# Nanobody mutations against a CHASE3 domain-containing protein

Target, a CHASE3 domain-containing protein from Gammaproteobacteria: MSGVTETRLKVYQATALFSVLFALVGFSYNVWRLEVTEHNSNVREASFELLLQLAELEQVVYAAHYDRDLERGSPRDGWVKVGLINDLSGTCGEAVVASAAVLKAVWSSNWAQMAEQSSATDAVVTAIDDTRAEVRAVLSTLN

Starting nanobody, numbered sequentially along the chain: DVQLVESGGGLVQPGGSLRLSCAASESILDIRIMAWYRQGPGEQRELVAVINRREFAIYADSVKGRFTISRDNAKNMVYLLMSNLRPEDTAVYYCNRASRGPWGQGTQVTVSS

A model of the two together, with the target as the first chain:
Amino acid sequence: MSGVTETRLKVYQATALFSVLFALVGFSYNVWRLEVTEHNSNVREASFELLLQLAELEQVVYAAHYDRDLERGSPRDGWVKVGLINDLSGTCGEAVVASAAVLKAVWSSNWAQMAEQSSATDAVVTAIDDTRAEVRAVLSTLN
Amino acid sequence: DVQLVESGGGLVQPGGSLRLSCAASESILDIRIMAWYRQGPGEQRELVAVINRREFAIYADSVKGRFTISRDNAKNMVYLLMSNLRPEDTAVYYCNRASRGPWGQGTQVTVSS
């Protein structure tokens, strides 16, 4: 009779230990998943904003060059968007930072000529396209 | 992955010049951003120069006006022409696709009297 009671106690103790271990493993996994999800969410959010700003910058370039519309193609609006693109790039990794830095330099060198010179427009659009590609590459790694 | 091999480093006196080369294992026509980095003893790797596929280049402030990055798509080469070298330019220099992919062995540049 005593051996049966002692065996049941050992089984209960073992069951309790496994339950605690499973709970700790489950809790640890949930904490890890939350941290990964929050980082990816921040990167995804910055990436979507970057794509929007790049599209709006491209609209500024086309309005200035093809439409000859300095209201929609204001260089001041372009400078603001370039600045924001650079500020957001740090969240998305060094490849986006590098391409955004090139875009800023290309804009700085070409904004004054792009309304009249297609080569200046092409240089800015190429830099926009390169930055967009790097942002899309980051987004693809988050899946 | 594109393999990138750096070469052209060496010992040079202050004020001297060197041209570093970066040979790619595949065509670089589709590579949007190429860059040179350097890492001094006990320091973190830092960006030196970047070039895009239209050959527009930017430089770190510490090397602006002294270094020139270029690319030769026909030869699958990226170059860093370093002029007026200073002792603080002593480092291992690396070529990379804007910190994407594996780093090569680098090439040592030593500027010493």

All structures and binding effects here are computed rather than measured.

## N52→S

Q: What does N52→S do in the binder's CDR2?

A: Predicted affinity falls sharply. N52 packs against the target's V102, whereas the serine mutant has no reliable docked structure. The shorter side chain may not fill the space that asparagine occupies. The starting design remains the parent sequence.

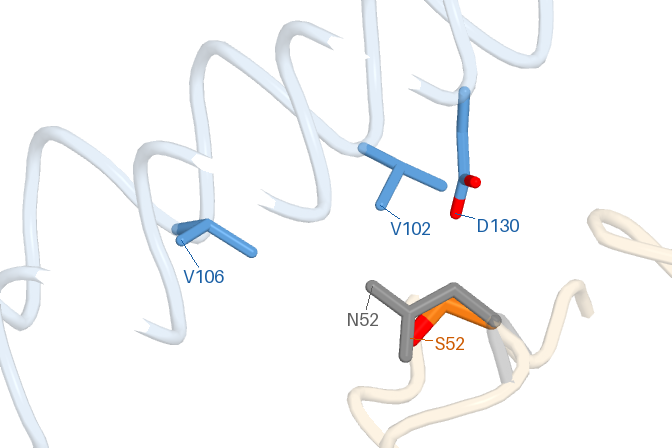
N52→S near target V102, V106 and D130, with the old side chain gray, the new one orange and target residues blue. These views use one predicted model apiece and draw its polar contacts as dashes; some don't hold up in repeat predictions, and the text doesn't count them.

## R32→I

Q: How does R32→I, in CDR1, compare?

A: Predicted affinity is lower, so R32 stays. The arginine lies against target D130 and A133 and forms a salt bridge with D130. The mutant cannot be placed with confidence, plausibly because isoleucine offers this acidic patch no positive charge.

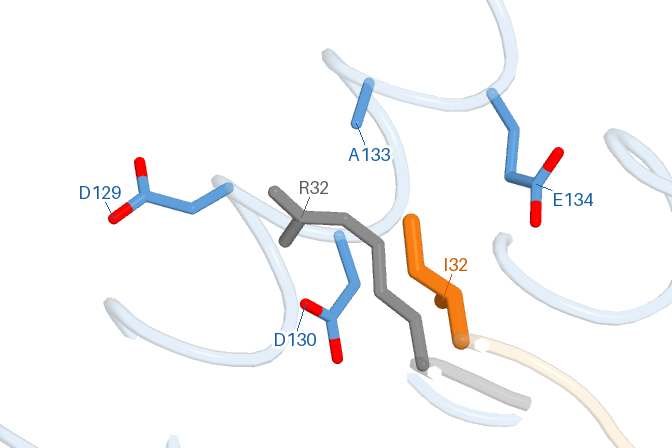
R32→I beside target D129, D130, A133 and E134.

## F56→V + A98→V

Q: What happens with F56→V + A98→V?

A: The pair is predicted to weaken binding and is dropped. In the parent sequence, F56 in CDR2 covers target A105, V106 and S109, while the binder's A98 in CDR3 touches target A95. The mutant's docking is uncertain, and this comparison cannot separate the two mutations.

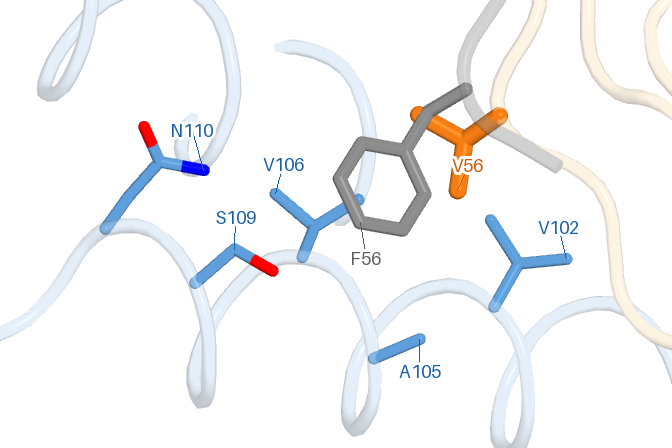
F56→V with target V102, A105, V106, S109 and N110.

## R32→L + V50→P

Q: And R32→L + V50→P?

A: Predicted affinity is much lower, and neither is kept. No dependable complex emerges. Leucine cannot reproduce R32's salt bridge to target D130, and proline may distort the strand where V50 meets target V102. Either could be responsible.

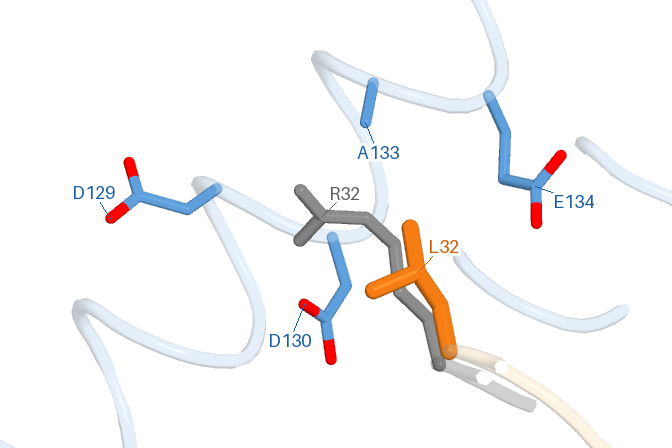
R32→L beside target D129, D130, A133 and E134.

## A98→V

Q: What does the binder's A98→V do alone?

A: Predicted affinity rises, and this mutant becomes the parent sequence. Alanine reaches only target A95, but valine packs against target E94, A95 and A98. The binder's framework residue Y37 also gains packing and a hydrogen bond with E94. The extra methyl groups probably fill space along this helix, and the result points to F56→V as the liability in the earlier pair.

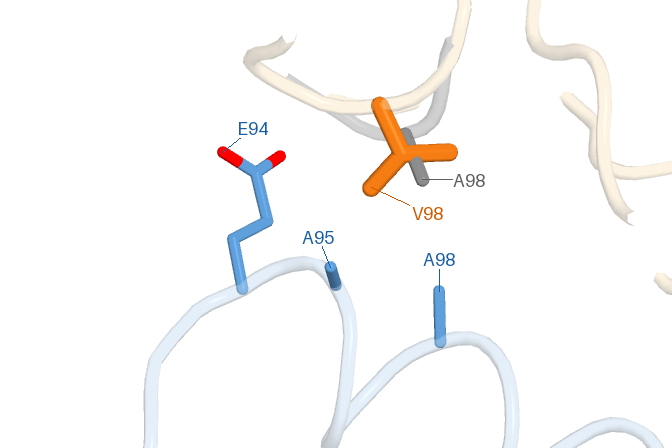
The binder's A98→V against target E94, A95 and A98.

## R53→E

Q: What is the effect of R53→E in CDR2?

A: It is predicted to weaken binding greatly and is discarded. R53 rests on target T126 and forms a salt bridge with D130. Glutamate gives no trustworthy binding position, as might be expected if its negative charge repels that aspartate.

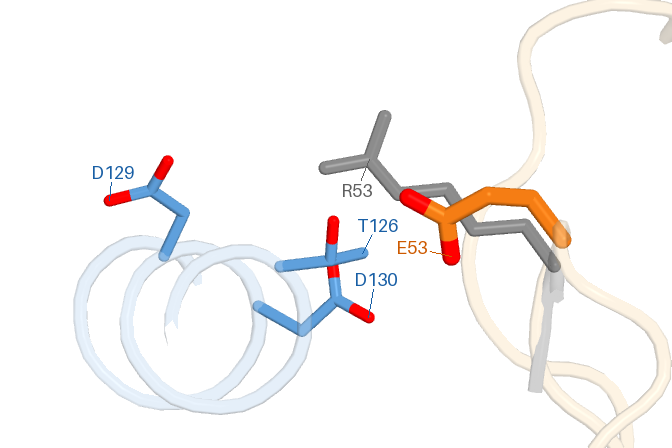
R53→E facing target T126, D129 and D130.

## N52→Y

Q: How does N52→Y fare?

A: Predicted affinity drops steeply, so asparagine stays. The model no longer settles on a clear arrangement to replace N52's contact with target V102. With both a smaller and a larger residue disfavored, this site seems to need asparagine's particular size or hydrogen-bonding pattern.

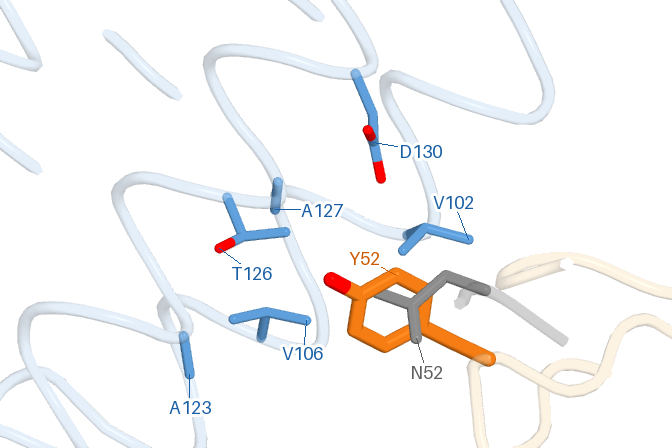
N52→Y among target V102, V106, A123, T126, A127 and D130.

## F56→M

Q: What follows from F56→M?

A: Predicted affinity is far lower, and the parent sequence stands. The mutant's placement on the target is unresolved. Methionine is hydrophobic but flexible, and probably cannot match the broad, flat face that phenylalanine lays over target A105, V106 and S109.

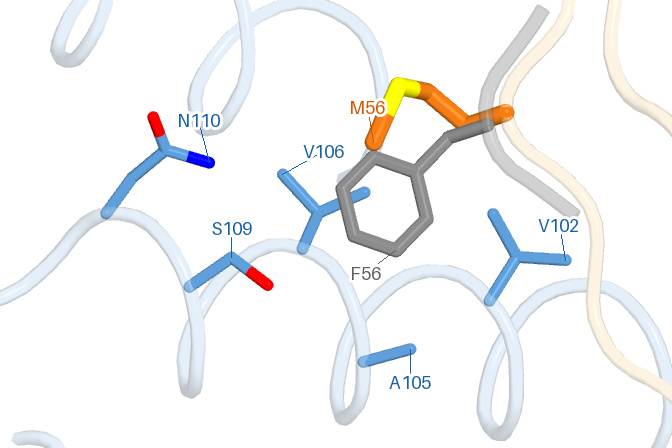
F56→M with target V102, A105, V106, S109 and N110.

## I58→N

Q: What about I58→N in CDR2?

A: Predicted affinity falls, so I58 is retained. Asparagine still touches target A101 and V102, but a polar amide likely suits these nonpolar residues less well. Elsewhere, the binder's F56 trades target A105 and S109 for A123, and V98 loses target E94.

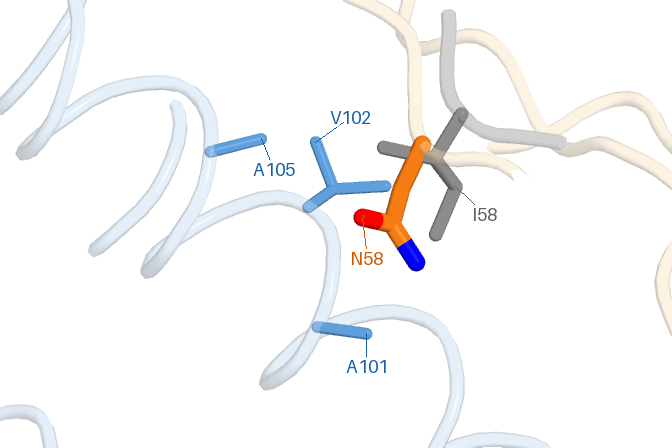
I58→N next to target A101, V102 and A105.

## R53→Y + F56→Y

Q: How does the binder respond to R53→Y + F56→Y?

A: Together they are predicted to weaken binding substantially and are set aside. Y53 makes no lasting contact, giving up arginine's hold on target T126 and D130. Y56 keeps target V106 and S109 and adds a hydrogen bond to N110, but leaves A105.

The binder's I33 gains target D130, while R32 loses target A133, V98 loses target E94, and Y37's hydrogen bond to E94 disappears. The missing R53 salt bridge is a plausible cause, though neither tyrosine is tested alone.

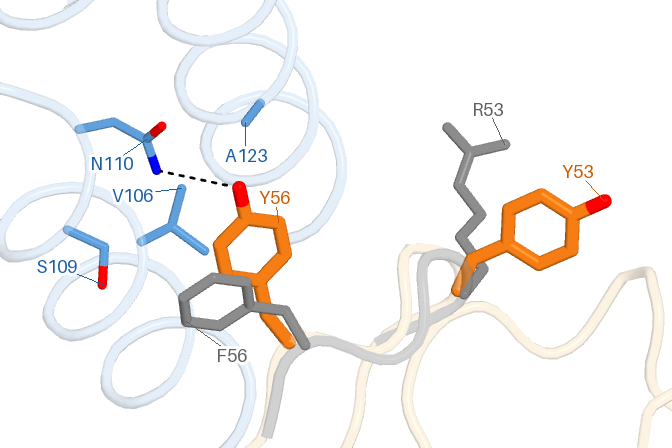
R53→Y + F56→Y near target V106, S109, N110 and A123, with the old binder overlaid on the new pose.

## S99→G

Q: What does S99→G do in the binder's CDR3?

A: Predicted affinity is higher, making this the new parent sequence. Serine packs against target E94 and hydrogen-bonds to it, whereas glycine only grazes E94 and A95. The binder's R53 also loses target T126, and V98 loses target A95. These contacts do not explain the gain; glycine may let the loop adopt a less strained shape.

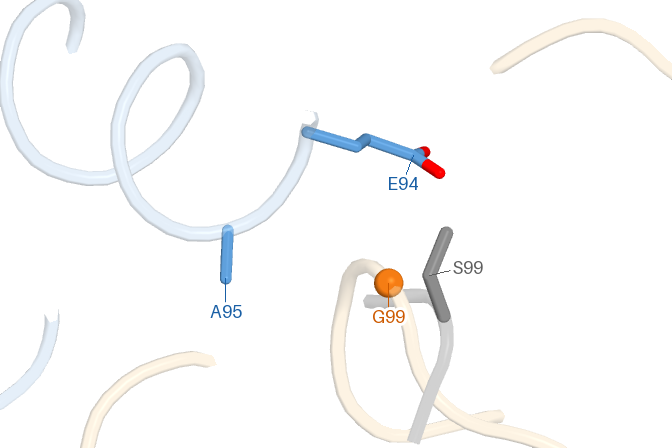
The binder's S99→G beside target E94 and A95.

## G101→E

Q: Further along CDR3, what comes of G101→E?

A: Predicted affinity is essentially unchanged, and G101 stays. Neither glycine nor glutamate touches the target consistently, which probably explains the tolerance. The binder's R53 regains target T126 without evident benefit.

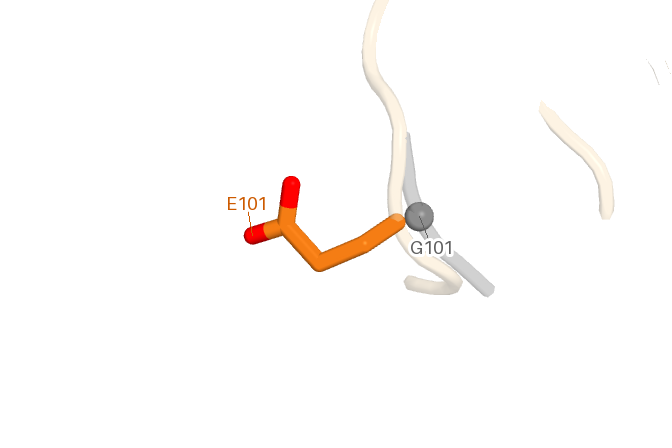
G101→E, with no target residue close enough to be drawn.

## I58→V + R100→G

Q: Where does I58→V + R100→G leave the design?

A: Predicted affinity stays about level, so the parent sequence is unchanged. Valine preserves isoleucine's branched, nonpolar contact with target A101 and V102. R100, which formed a salt bridge with target E134 in the starting design, by now only brushes it, so glycine's lack of contact may cost little.

The binder's V98 regains target A95, and F56 again swaps target A105 and S109 for A123. That shift therefore need not lower predicted affinity.

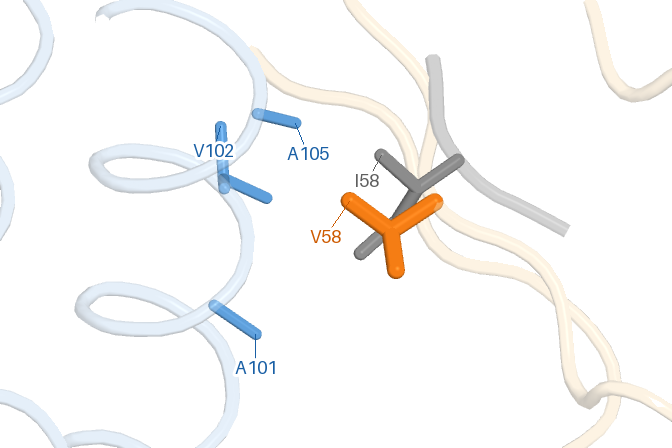
I58→V next to target A101, V102 and A105.

## N52→R + R54→N

Q: What results from N52→R + R54→N?

A: Predicted affinity falls a long way, and both are rejected. In the parent sequence, N52 meets target V102 and R54 lies along target D122, A123 and T126; the mutant has no convincing docked position. Given the other replacements at position 52, losing that asparagine could suffice, so R54's contribution remains unclear.

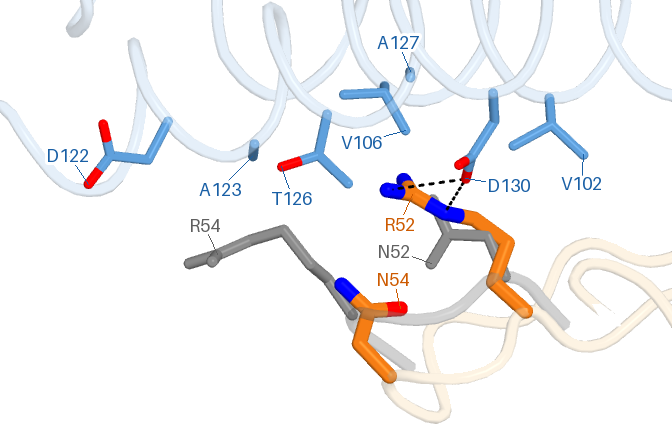
N52→R + R54→N among target V102, V106, D122, A123, T126, A127 and D130.

## I33→L + R100→Y

Q: How does I33→L + R100→Y compare?

A: This pair is predicted to strengthen binding, and both mutations enter the parent sequence. In CDR1, leucine keeps isoleucine's contact with target S99 and also reaches target A98. Y100 has no stable contact, where arginine only skimmed target E134. Leucine's different branching may fit the helix better, but the credit cannot be assigned to either mutation alone.

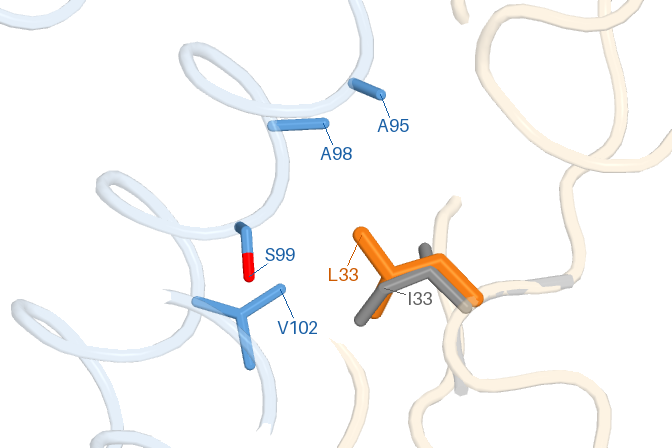
I33→L against target A95, A98, S99 and V102.

## I58→F

Q: What is the outcome of I58→F?

A: Predicted affinity is much lower, so isoleucine stays. Phenylalanine still contacts target A101 and V102, and the binder's V50 gains V102. F56 moves from target A105 and S109 to A123, but it also does so in the neutral mutant containing V58. The contacts thus leave the large loss unexplained, though the ring may be too bulky here.

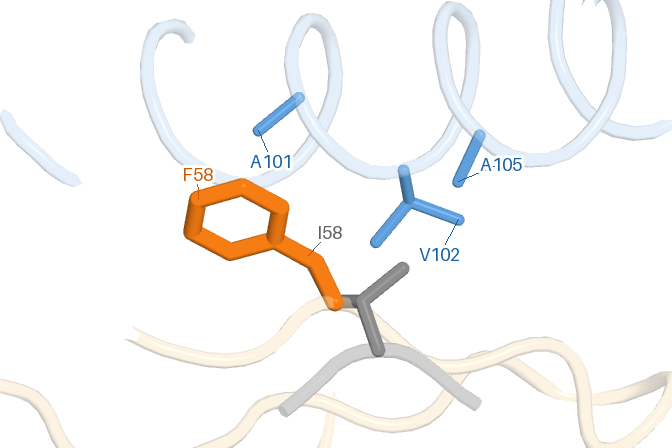
I58→F next to target A101, V102 and A105.

## The resulting design and what the target wants

The best design carries I33→L + A98→V + S99→G + R100→Y. Its predicted affinity is far higher than the starting nanobody's, and its interface is modelled with confidence.

Final sequence: DVQLVESGGGLVQPGGSLRLSCAASESILDIRLMAWYRQGPGEQRELVAVINRREFAIYADSVKGRFTISRDNAKNMVYLLMSNLRPEDTAVYYCNRVGYGPWGQGTQVTVSS

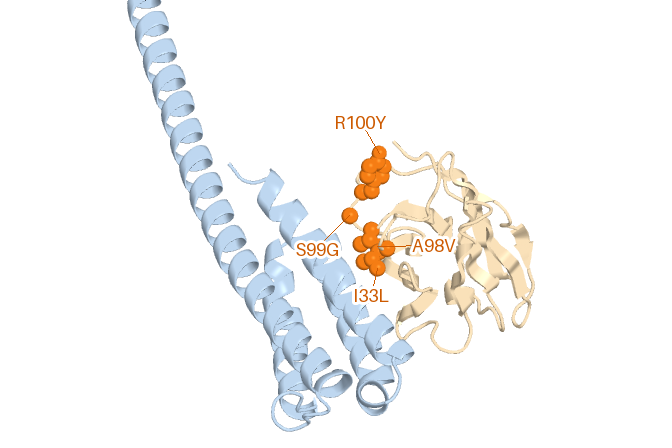
The whole final complex, with the target pale blue, the binder pale orange and side chains that differ from the start as orange spheres.

The predictions favor positive charge facing the target's acidic helical patch. In the final model, the binder's R53 pairs with target D130, while R32 packs against D130 and A133 and now forms its salt bridge with E134. R54 lies on target D122 and T126, although it is never varied alone.

Along the target's stretch from E94 to S109, the predictions favor closely fitted, mostly nonpolar side chains. The binder's F56 spreads its ring over target A105, V106 and S109, and N52 sits against target V102. Position 58 suits isoleucine, or possibly valine, against target A101 and V102. L33, adopted together with Y100, covers target A98 and S99. The binder's V98 and Y37 meet target E94, with Y37 supplying a hydrogen bond. In CDR3, glycine is preferred to serine at position 99, while positions 100 and 101 appear tolerant.

The predictions argue against replacing N52, removing the positive charge at binder position 32 or 53, exchanging F56 for a nonaromatic side chain, and putting a polar or bulky residue at position 58.